# Side-chain swaps in a minibinder against a Ruegeria substrate-binding protein

Target, a transporter substrate-binding domain-containing protein from Ruegeria: MGEDSLYRCNGFYASQPLYESVVGYFTLPDSKYAGAASIEELERAVFCRMDGFFTNDLEEAGLVEPKITLVRPRTPEECIEAVMNGTADATGMAIQQANGAIAALGMENEVVQNENFTHLSTIRLLAHKSNPYGLQYISMLNNGLNEMRQSGEWYDIVSSSLSEYSSKLQSASN

Starting minibinder, 76 residues: VRPLTPQDIRNFRVESDEPPVGGLPLVTLQILKRLVNALISRLAEEAKRNPIVRNLVQLLEAVAAELQEFIDEAKQ

Co-folded model of the target and the binder:
């Protein structure tokens, strides 16, 4: 039953996105897919996607079996390894996950991101429909999120957090 | 307006399209917690006089605590 795979939100009202995560696509640098810029170029590719993770990004692009092949190991590191050893042509995951796995494997110069393709994944607050105030909660949350975005507070939180993260990575690599 | 039950708390959550929230990178979990806390701050004054808003703040505080648990796990 595949539709529960999109949001794990059956029975819930969902807020607008609290945050959006960027999914990137990673290949070997000499792969013909490293420079792919169209969906036609990705047909017949083998994609790695961690087991239990959704494939809605691929589905939205029309990249479904049998046009593509899916391999489903359990971890981000296994998908990076699959690209490295040729078991997969590409792997798509959150960029921060990919960078973490690449660093853990020592593969910083061995895998590249195809920057022609990205996908936004959303993170939302959920209120169960059984709560008589559930829809009212979502309405209040959406109003608050709109205000945070319009005031610049949302951007300030996100950008300062990412700046702190980048600073810590630089210190740790020393 | 009735007090929240434990089921009400379990049935209010943060969720991600990909990956599941427990598998999100540390920096993303930290961003989410800061954003939830910003929502709490924006509701704090009205929560003093509106029990529906007070319950929403309580639900958001539970989400922030769950995010902190994931943050602590990600640091290990």
């Amino acid at each position: 039953m595949g539709e529960d795979s999109l949001y794990r939100c059956n029975g819930f009202y969902a807020s607008q996105p609290l945050y959006e995560s960027v999914v990137g696509y990673f290949t070997l640098p000499d792969s013909k897919y490293a420079g792919a810029a169209s969906i036609e170029e990705l047909e017949r590719a083998v994609f790695c996607r961690m087991d239990g993770f959704f494939t809605n990004d691929l589905e939205e692009a029309g990249l479904v079996e049998p046009k593509i092949t899916l391999v489903r190991p359990r971890t981000p590191e296994e998908c990076i390894e699959a690209v490295m050893n040729g078991t997969a042509d590409a792997t798509g995951m959150a960029i921060q996950q990919a960078n973490g796995a690449i660093a853990a494997l020592g593969m910083e110069n061995e895998v590249v991101q195809n920057e022609n393709f990205t996908h936004l994944s959303t993170i939302r607050l959920l209120a169960h429909k059984s709560n008589p105030y559930g829809l009212q909660y979502i309405s209040m949350l959406n109003n608050g999120l709109n205000e945070m975005r319009q005031s610049g507070e949302w951007y300030d939180i996100v950008s300062s957090s990412l700046s702190e993260y980048s600073s810590k990575l630089q210190s740790a690599s020393n | 307006v009735r007090p929240l039950t434990p089921q009400d708390i379990r049935n209010f959550r943060v969720e991600s399209d990909e990956p599941p929230v427990g598998g999100l990178p540390l920096v993303t979990l930290q961003i989410l917690k800061r954003l939830v806390n910003a929502l709490i701050s924006r509701l704090a004054e009205e929560a003093k006089r509106n029990p529906i808003v007070r319950n929403l703040v309580q639900l958001l505080e539970a989400v922030a605590a769950e995010l902190q648990e994931f943050i602590d796990e990600a640091k290990q």

The binder's strand pairs with the target strand around R124 and L126, and the following loop reaches target F53, F54 and Q97. Binder helix 2 covers a largely hydrophobic surface that includes target L18, Y19, M148 and W154, while helix 3 lies against target Y137, M140 and L141.

All structures here are predicted, and the binding outcomes are computed from them rather than measured. Each mutant is built on, and compared with, the best design so far, called the baseline. Swaps always refer to binder residues.

## R13K and V14A

The predicted effect of R13K and V14A on binding is neutral. Both lie in the binder's strand. Lysine keeps arginine's packing against target F12 and L126 and its backbone hydrogen bond to L126, which needs no particular side chain. V14 only grazes the target, so alanine has little to lose.

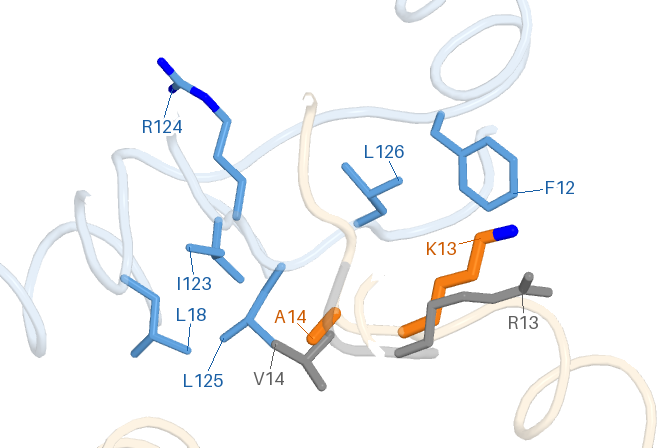
R13K and V14A near target F12, L18 and I123 to L126, with old side chains gray, new ones orange and target residues blue. In every panel, a dashed line is a polar contact in that particular model; a bond that most other predictions lack is treated as absent in the text.

## P20L and I52L

The P20L, I52L mutant is predicted to be just as able to bind the target. In the loop, leucine packs against target R8, which proline only brushes. On helix 3, L52 keeps target Y133 and Y137 and adds Q136 and M140. The extra contact brings no evident benefit.

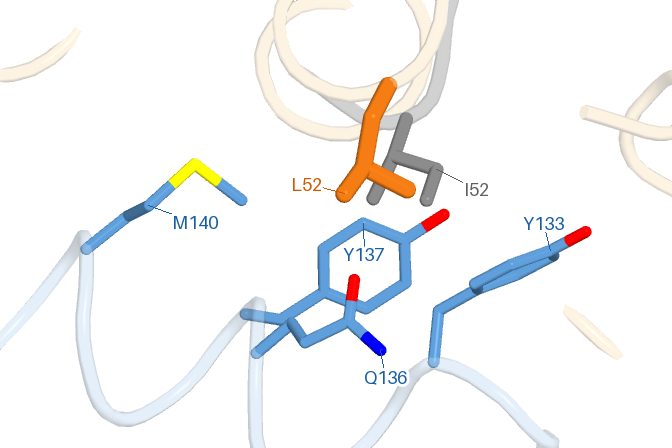
I52L beside target Y133, Q136, Y137 and M140.

## F12I and L24R

After F12I and L24R, the modelled binder likely binds as before. Just ahead of the strand, isoleucine keeps target L125 and A127 but trades L126 and L141 for Y137. In the loop, arginine makes a new hydrogen bond to target S121 and packs against I123. Binder V1 and N11 lose their contacts, so gains and losses may cancel.

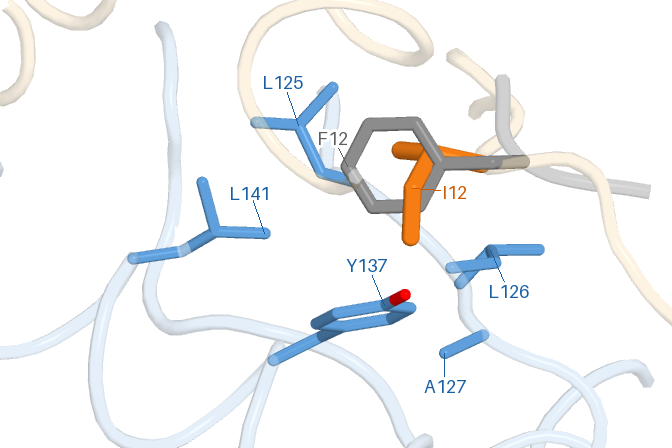
F12I among target L125, L126, A127, Y137 and L141.

## P19A and N55Q

It seems from the predictions that P19A and N55Q, placed in the baseline, are favorable to binding. On helix 3, asparagine hardly reaches target Y137, whereas the longer glutamine hydrogen-bonds to it. Alanine keeps proline's contact with target F53, and neighboring binder E18 gains a backbone hydrogen bond to target F54, perhaps because the loop is freer without the proline ring. Binder R2 also engages target P132 and Y133, while binder N11 loses a backbone bond.

Neither swap can be credited alone. Both are carried forward in the new baseline.

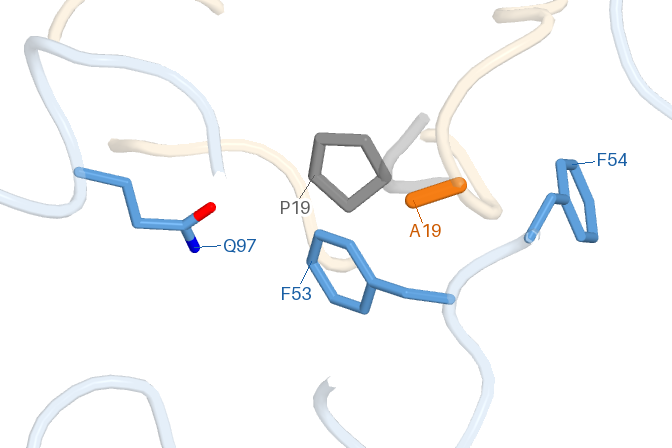
P19A near target F53, F54 and Q97.

## A19F and L35I

Under A19F and L35I, the predicted affinity moves downward. The phenyl ring keeps target F53 and adds M93 and A94. On helix 2, isoleucine retains target L18, M148, W154 and I157 but loses Y19. Its branch near the backbone may fit this surface less well than leucine, or the ring may disturb the loop.

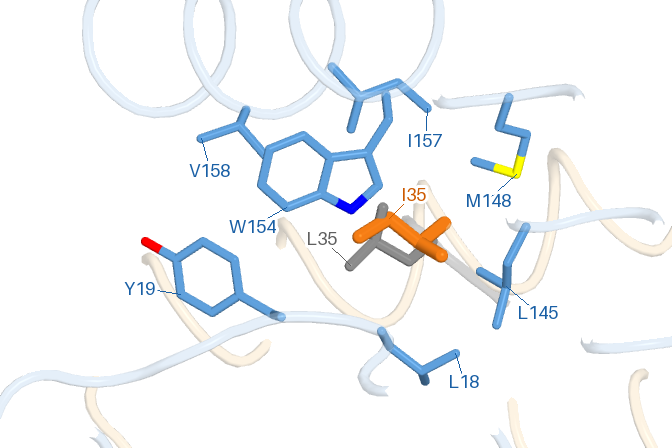
L35I among target L18, Y19, M148, W154 and I157.

## F12W and I52K

The F12W, I52K mutant is set against the baseline, and its computed binding is indistinguishable. Tryptophan keeps target A127 and L141, gives up L125 and L126, and reaches Y137. Lysine still lies against target Y133 and hydrogen-bonds to Q136, suggesting that position 52 can accommodate a long polar side chain.

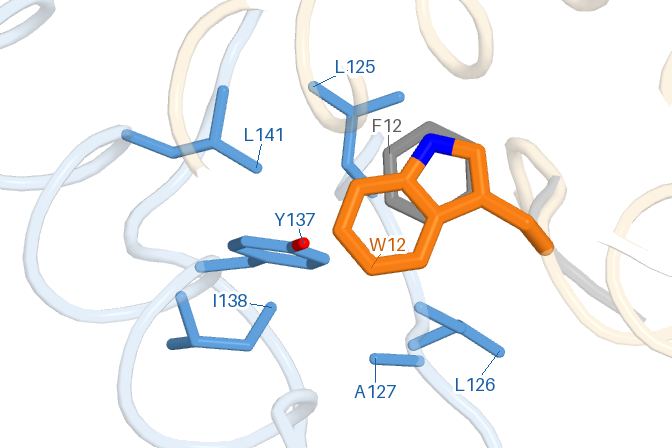
F12W near target L125, L126, A127, Y137 and L141.

## F12I and P25E

The computed effect of F12I and P25E on binding is neutral. This time isoleucine packs only against target A127 and Y137. In the loop, glutamate keeps proline's contact with target Q97, hydrogen-bonds to its backbone and adds Q96. Position 12 appears to tolerate hydrophobic side chains of quite different sizes.

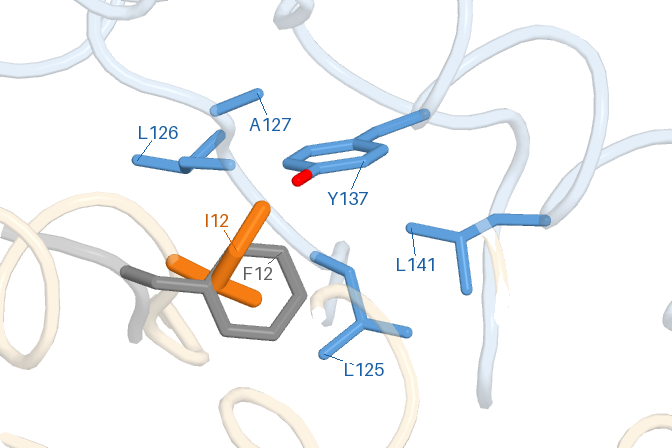
F12I near target L125, L126, A127, Y137 and L141.

## R2Q and L4A

The R2Q, L4A mutant is expected to be no more or less able to bind. Position 2 loses its contacts with target P132 and Y133, and position 4 its faint touch on N131 and Y137. Binder N11 regains its backbone bond to target H128. The N-terminal loop probably contributes little.

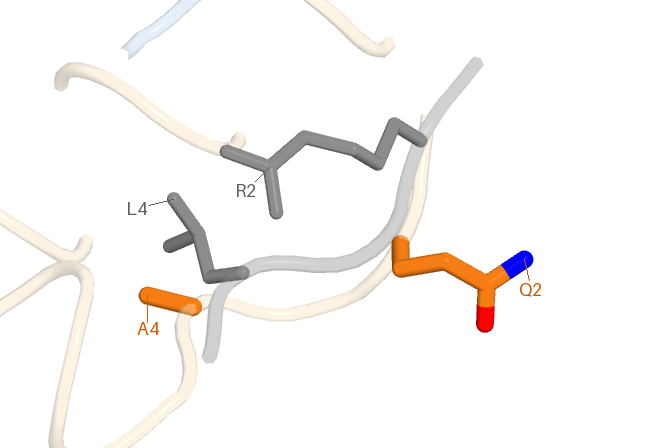
R2Q and L4A, with the old binder laid onto the new pose and no target residue close enough to draw.

## V27I and R42Q

After V27I and R42Q, both on helix 2, binding is predicted to stay as before. Isoleucine keeps target Y165 and exchanges Q96 for S161 and L162. Glutamine gives up arginine's salt bridges with target E147 and E153, its hydrogen bond to S151 and its packing on M148, and bonds to the G144 backbone instead. Salt bridges exposed to water often add little net stability, which may apply here.

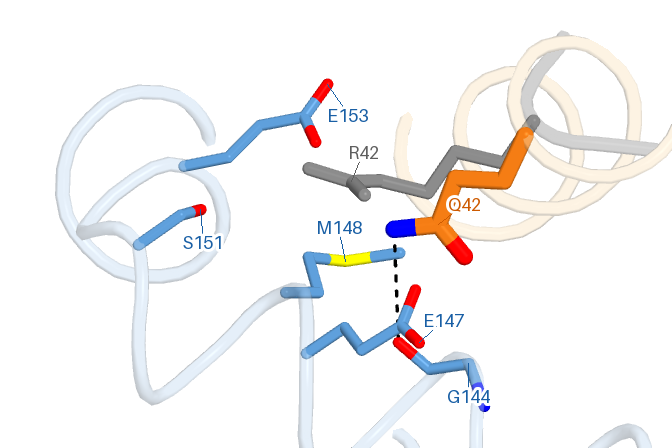
R42Q near target G144, E147, M148, S151 and E153.

## N11S and L35W

In the model, N11S and L35W together seem unfavorable to binding. Serine, on helix 1, touches target H128 as asparagine does. Tryptophan keeps target L18, M148 and W154 but loses Y19 and I157, and nearby binder I31 loses target L162. The bulky ring may keep helix 2 from seating properly. Both replacements of L35 forfeit target Y19, although neither is tested alone.

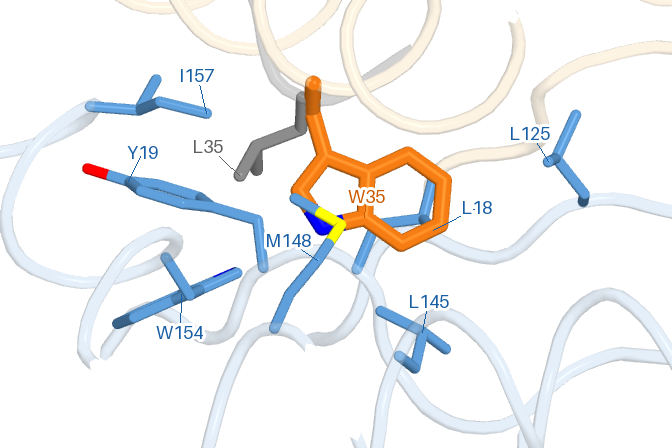
L35W among target L18, Y19, M148, W154 and I157.

## P20N and R42K

Under P20N and R42K, the computed affinity does not move. Asparagine packs against target F54, as proline does in this baseline. Lysine preserves the positive charge, the salt bridge with target E153 and the contact with M148, but lets go of E147 and S151. Arginine's full network again looks dispensable.

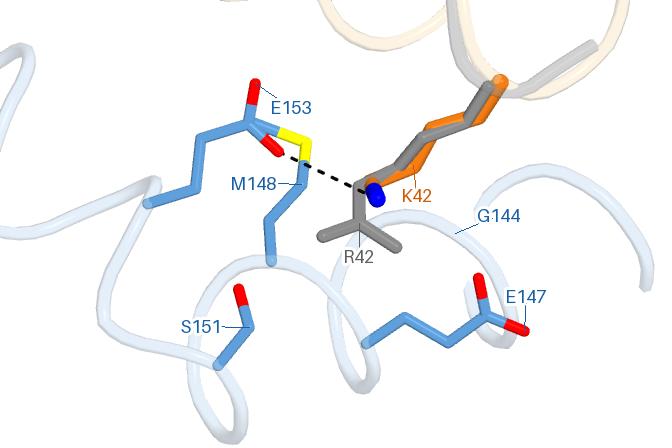
R42K near target E147, M148, S151 and E153.

## R2Q and V14I

Set against the baseline, the R2Q, V14I mutant is indistinguishable in predicted binding. Glutamine again has no stable target contact. The larger isoleucine turns valine's glancing approach into packing against target I123 and L125, yet the pair shows no gain.

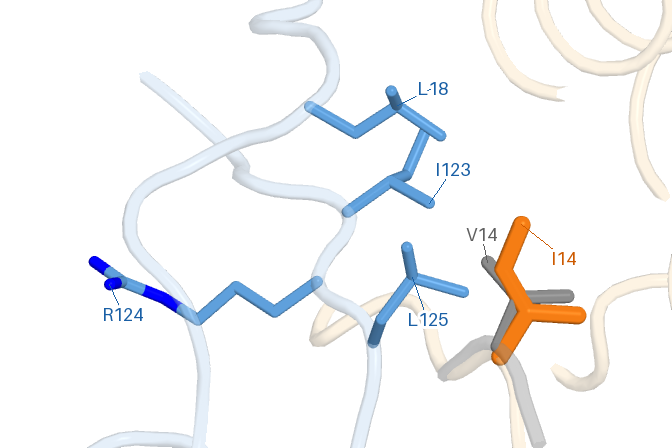
V14I beside target L18, I123, R124 and L125.

## E15M and A19F

The predicted effect of E15M and A19F on binding is negative. In the strand, methionine keeps glutamate's backbone bond to target R124 and its packing on L126. Phenylalanine adds target V23, A94 and S121 to the F53 contact, while binder E18 now lies near the like-charged target D57.

Both mutants carrying A19F fare worse despite its added contacts. This suggests that the ring displaces the loop, though partner swaps could contribute.

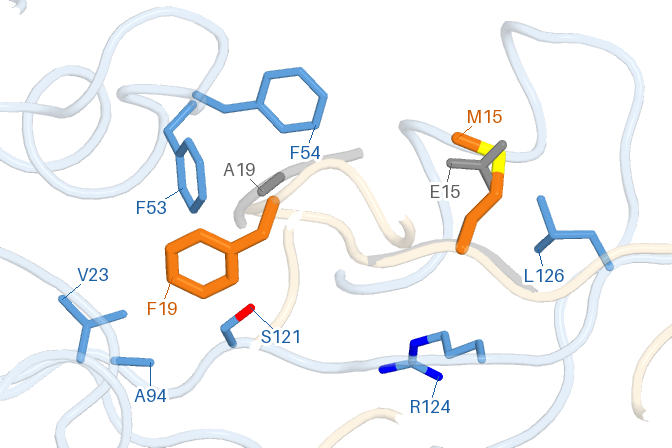
E15M and A19F with target V23, F53, A94, S121, R124 and L126.

## E15V and G23M

The E15V, G23M mutant is predicted to be better able to bind the target. Valine keeps the bond to target R124 and the packing on L126, and binder R13 gains packing on L126 too. Valine favors strand geometry and may steady the pairing. In the loop, methionine trades glycine's backbone bond to target Q97 for packing against G52 and F53, placing a flexible nonpolar chain beside an aromatic ring.

Either swap could be responsible. Both join P19A and N55Q in the new baseline.

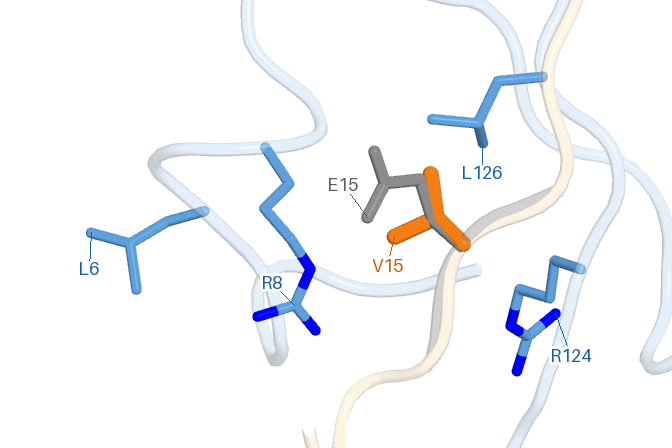
E15V near target L6, R8, R124 and L126.

## N11G and D17S

After N11G and D17S, the binder is expected to bind as before. Glycine exchanges packing on target H128 for a backbone bond to it. Just past the strand, serine keeps the bonds to the target T122 backbone but loses those to the T122 side chain and N56. It also removes a negative charge near target D4, which may offset these losses.

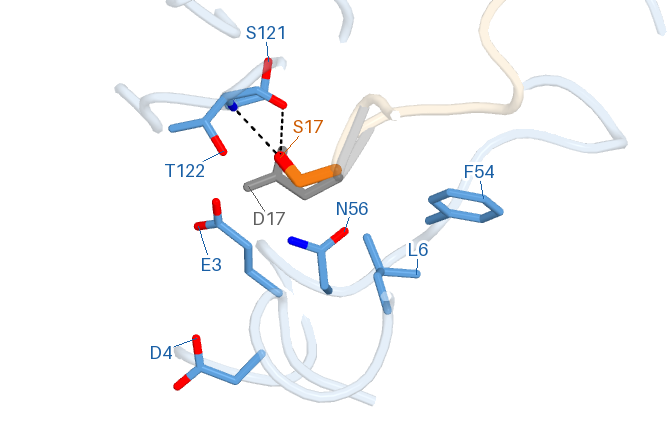
D17S near target E3, D4, N56, S121 and T122.

## D17E and L60M

Placed in the baseline, D17E and L60M appear inconsequential for computed binding. Glutamate keeps the hydrogen bonds with target T122, loses N56 and S121, reaches L6 and no longer sits close to D4. On helix 3, methionine retains target L141 and adds L125, preserving a nonpolar contact.

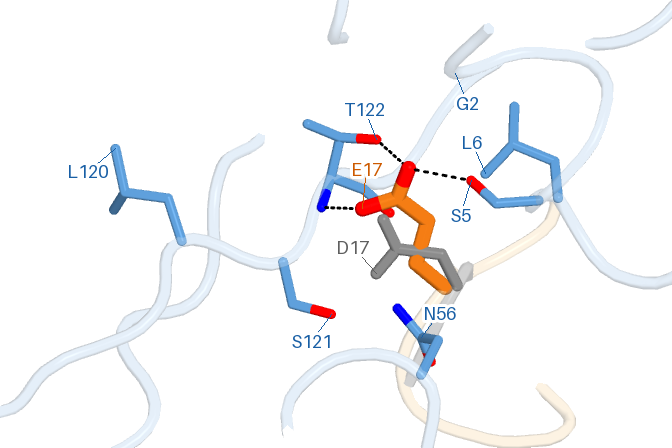
D17E near target S5, L6, N56, S121 and T122.

## L39I and R42T

Under L39I and R42T, the modelled affinity holds steady. Isoleucine keeps target L145 and M148 but loses G144. Threonine is short and uncharged, so the salt bridges vanish and it scarcely reaches the target. This end of helix 2 seems more forgiving than the region around binder L35.

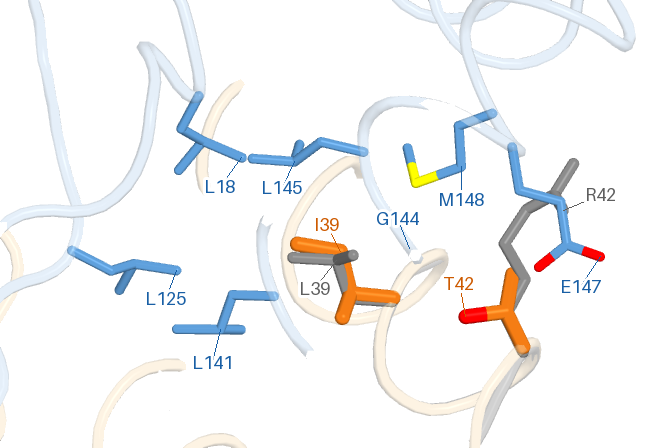
L39I and R42T near target G144, L145, E147 and M148.

## M23E and L56T

The M23E, L56T mutant cannot be distinguished from the baseline in predicted binding. Glutamate loses target G52 but still packs against F53, so methionine itself may not be required. On helix 3, the smaller threonine keeps target L141 and loses Y137 and M140. Binder I52 and Q55 gain packing on target M140 and Y137, respectively, which may compensate.

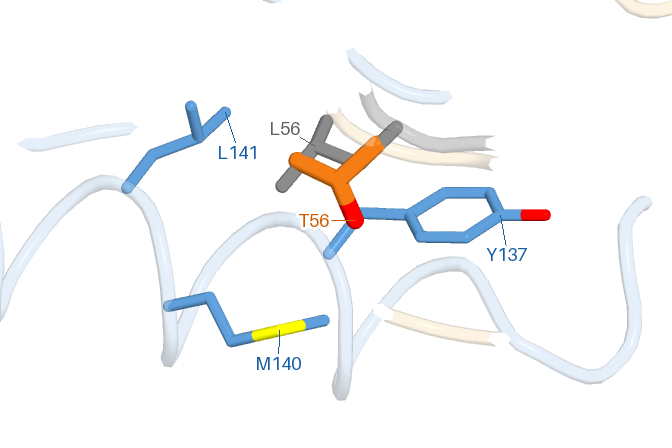
L56T beside target Y137, M140 and L141.

## The design and its interface

The best design overall carries E15V, P19A, G23M and N55Q. It is predicted to bind far better than the starting design, with a confidently modelled interface.

Its sequence: VRPLTPQDIRNFRVVSDEAPVGMLPLVTLQILKRLVNALISRLAEEAKRNPIVRQLVQLLEAVAAELQEFIDEAKQ

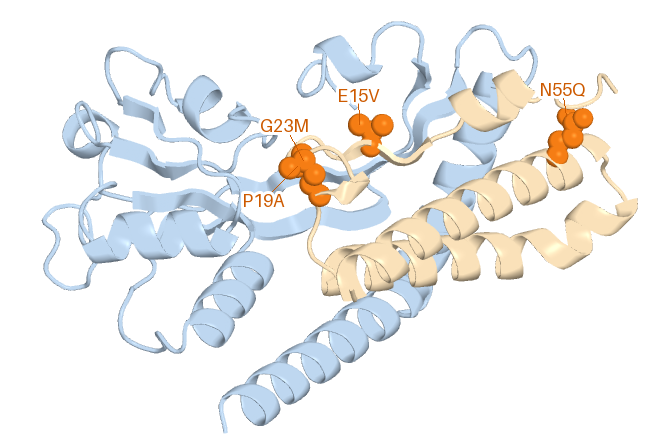
The whole final complex, with the target pale blue, the binder pale orange and side chains that differ from the start shown as orange spheres.

The predictions favor a binder that pairs through its backbone at positions 13, 15 and 17 with target L126, R124 and T122, with strand-friendly valine at 15. They favor a small residue at 19, a side chain at 23 that reaches target F53, and glutamine at 55 to hydrogen-bond with target Y137. These preferences all come from paired swaps.

Helix 2 supplies the main hydrophobic face through I31, L32, L35 and L39, with leucine favored at 35, where it spans target L18, Y19, M148, W154 and I157. Binder I31, L32 and the charged R34 are never varied, so their importance is inferred from contacts alone. Nonpolar residues at 12 and 60 cover the area around target L141, while positions 2, 42 and 52 accept varied chemistry.

The predictions argue against phenylalanine at 19 and against isoleucine or tryptophan at 35. They also give little reason to add contacts for their own sake, since several mutants gain them with no improvement in computed binding.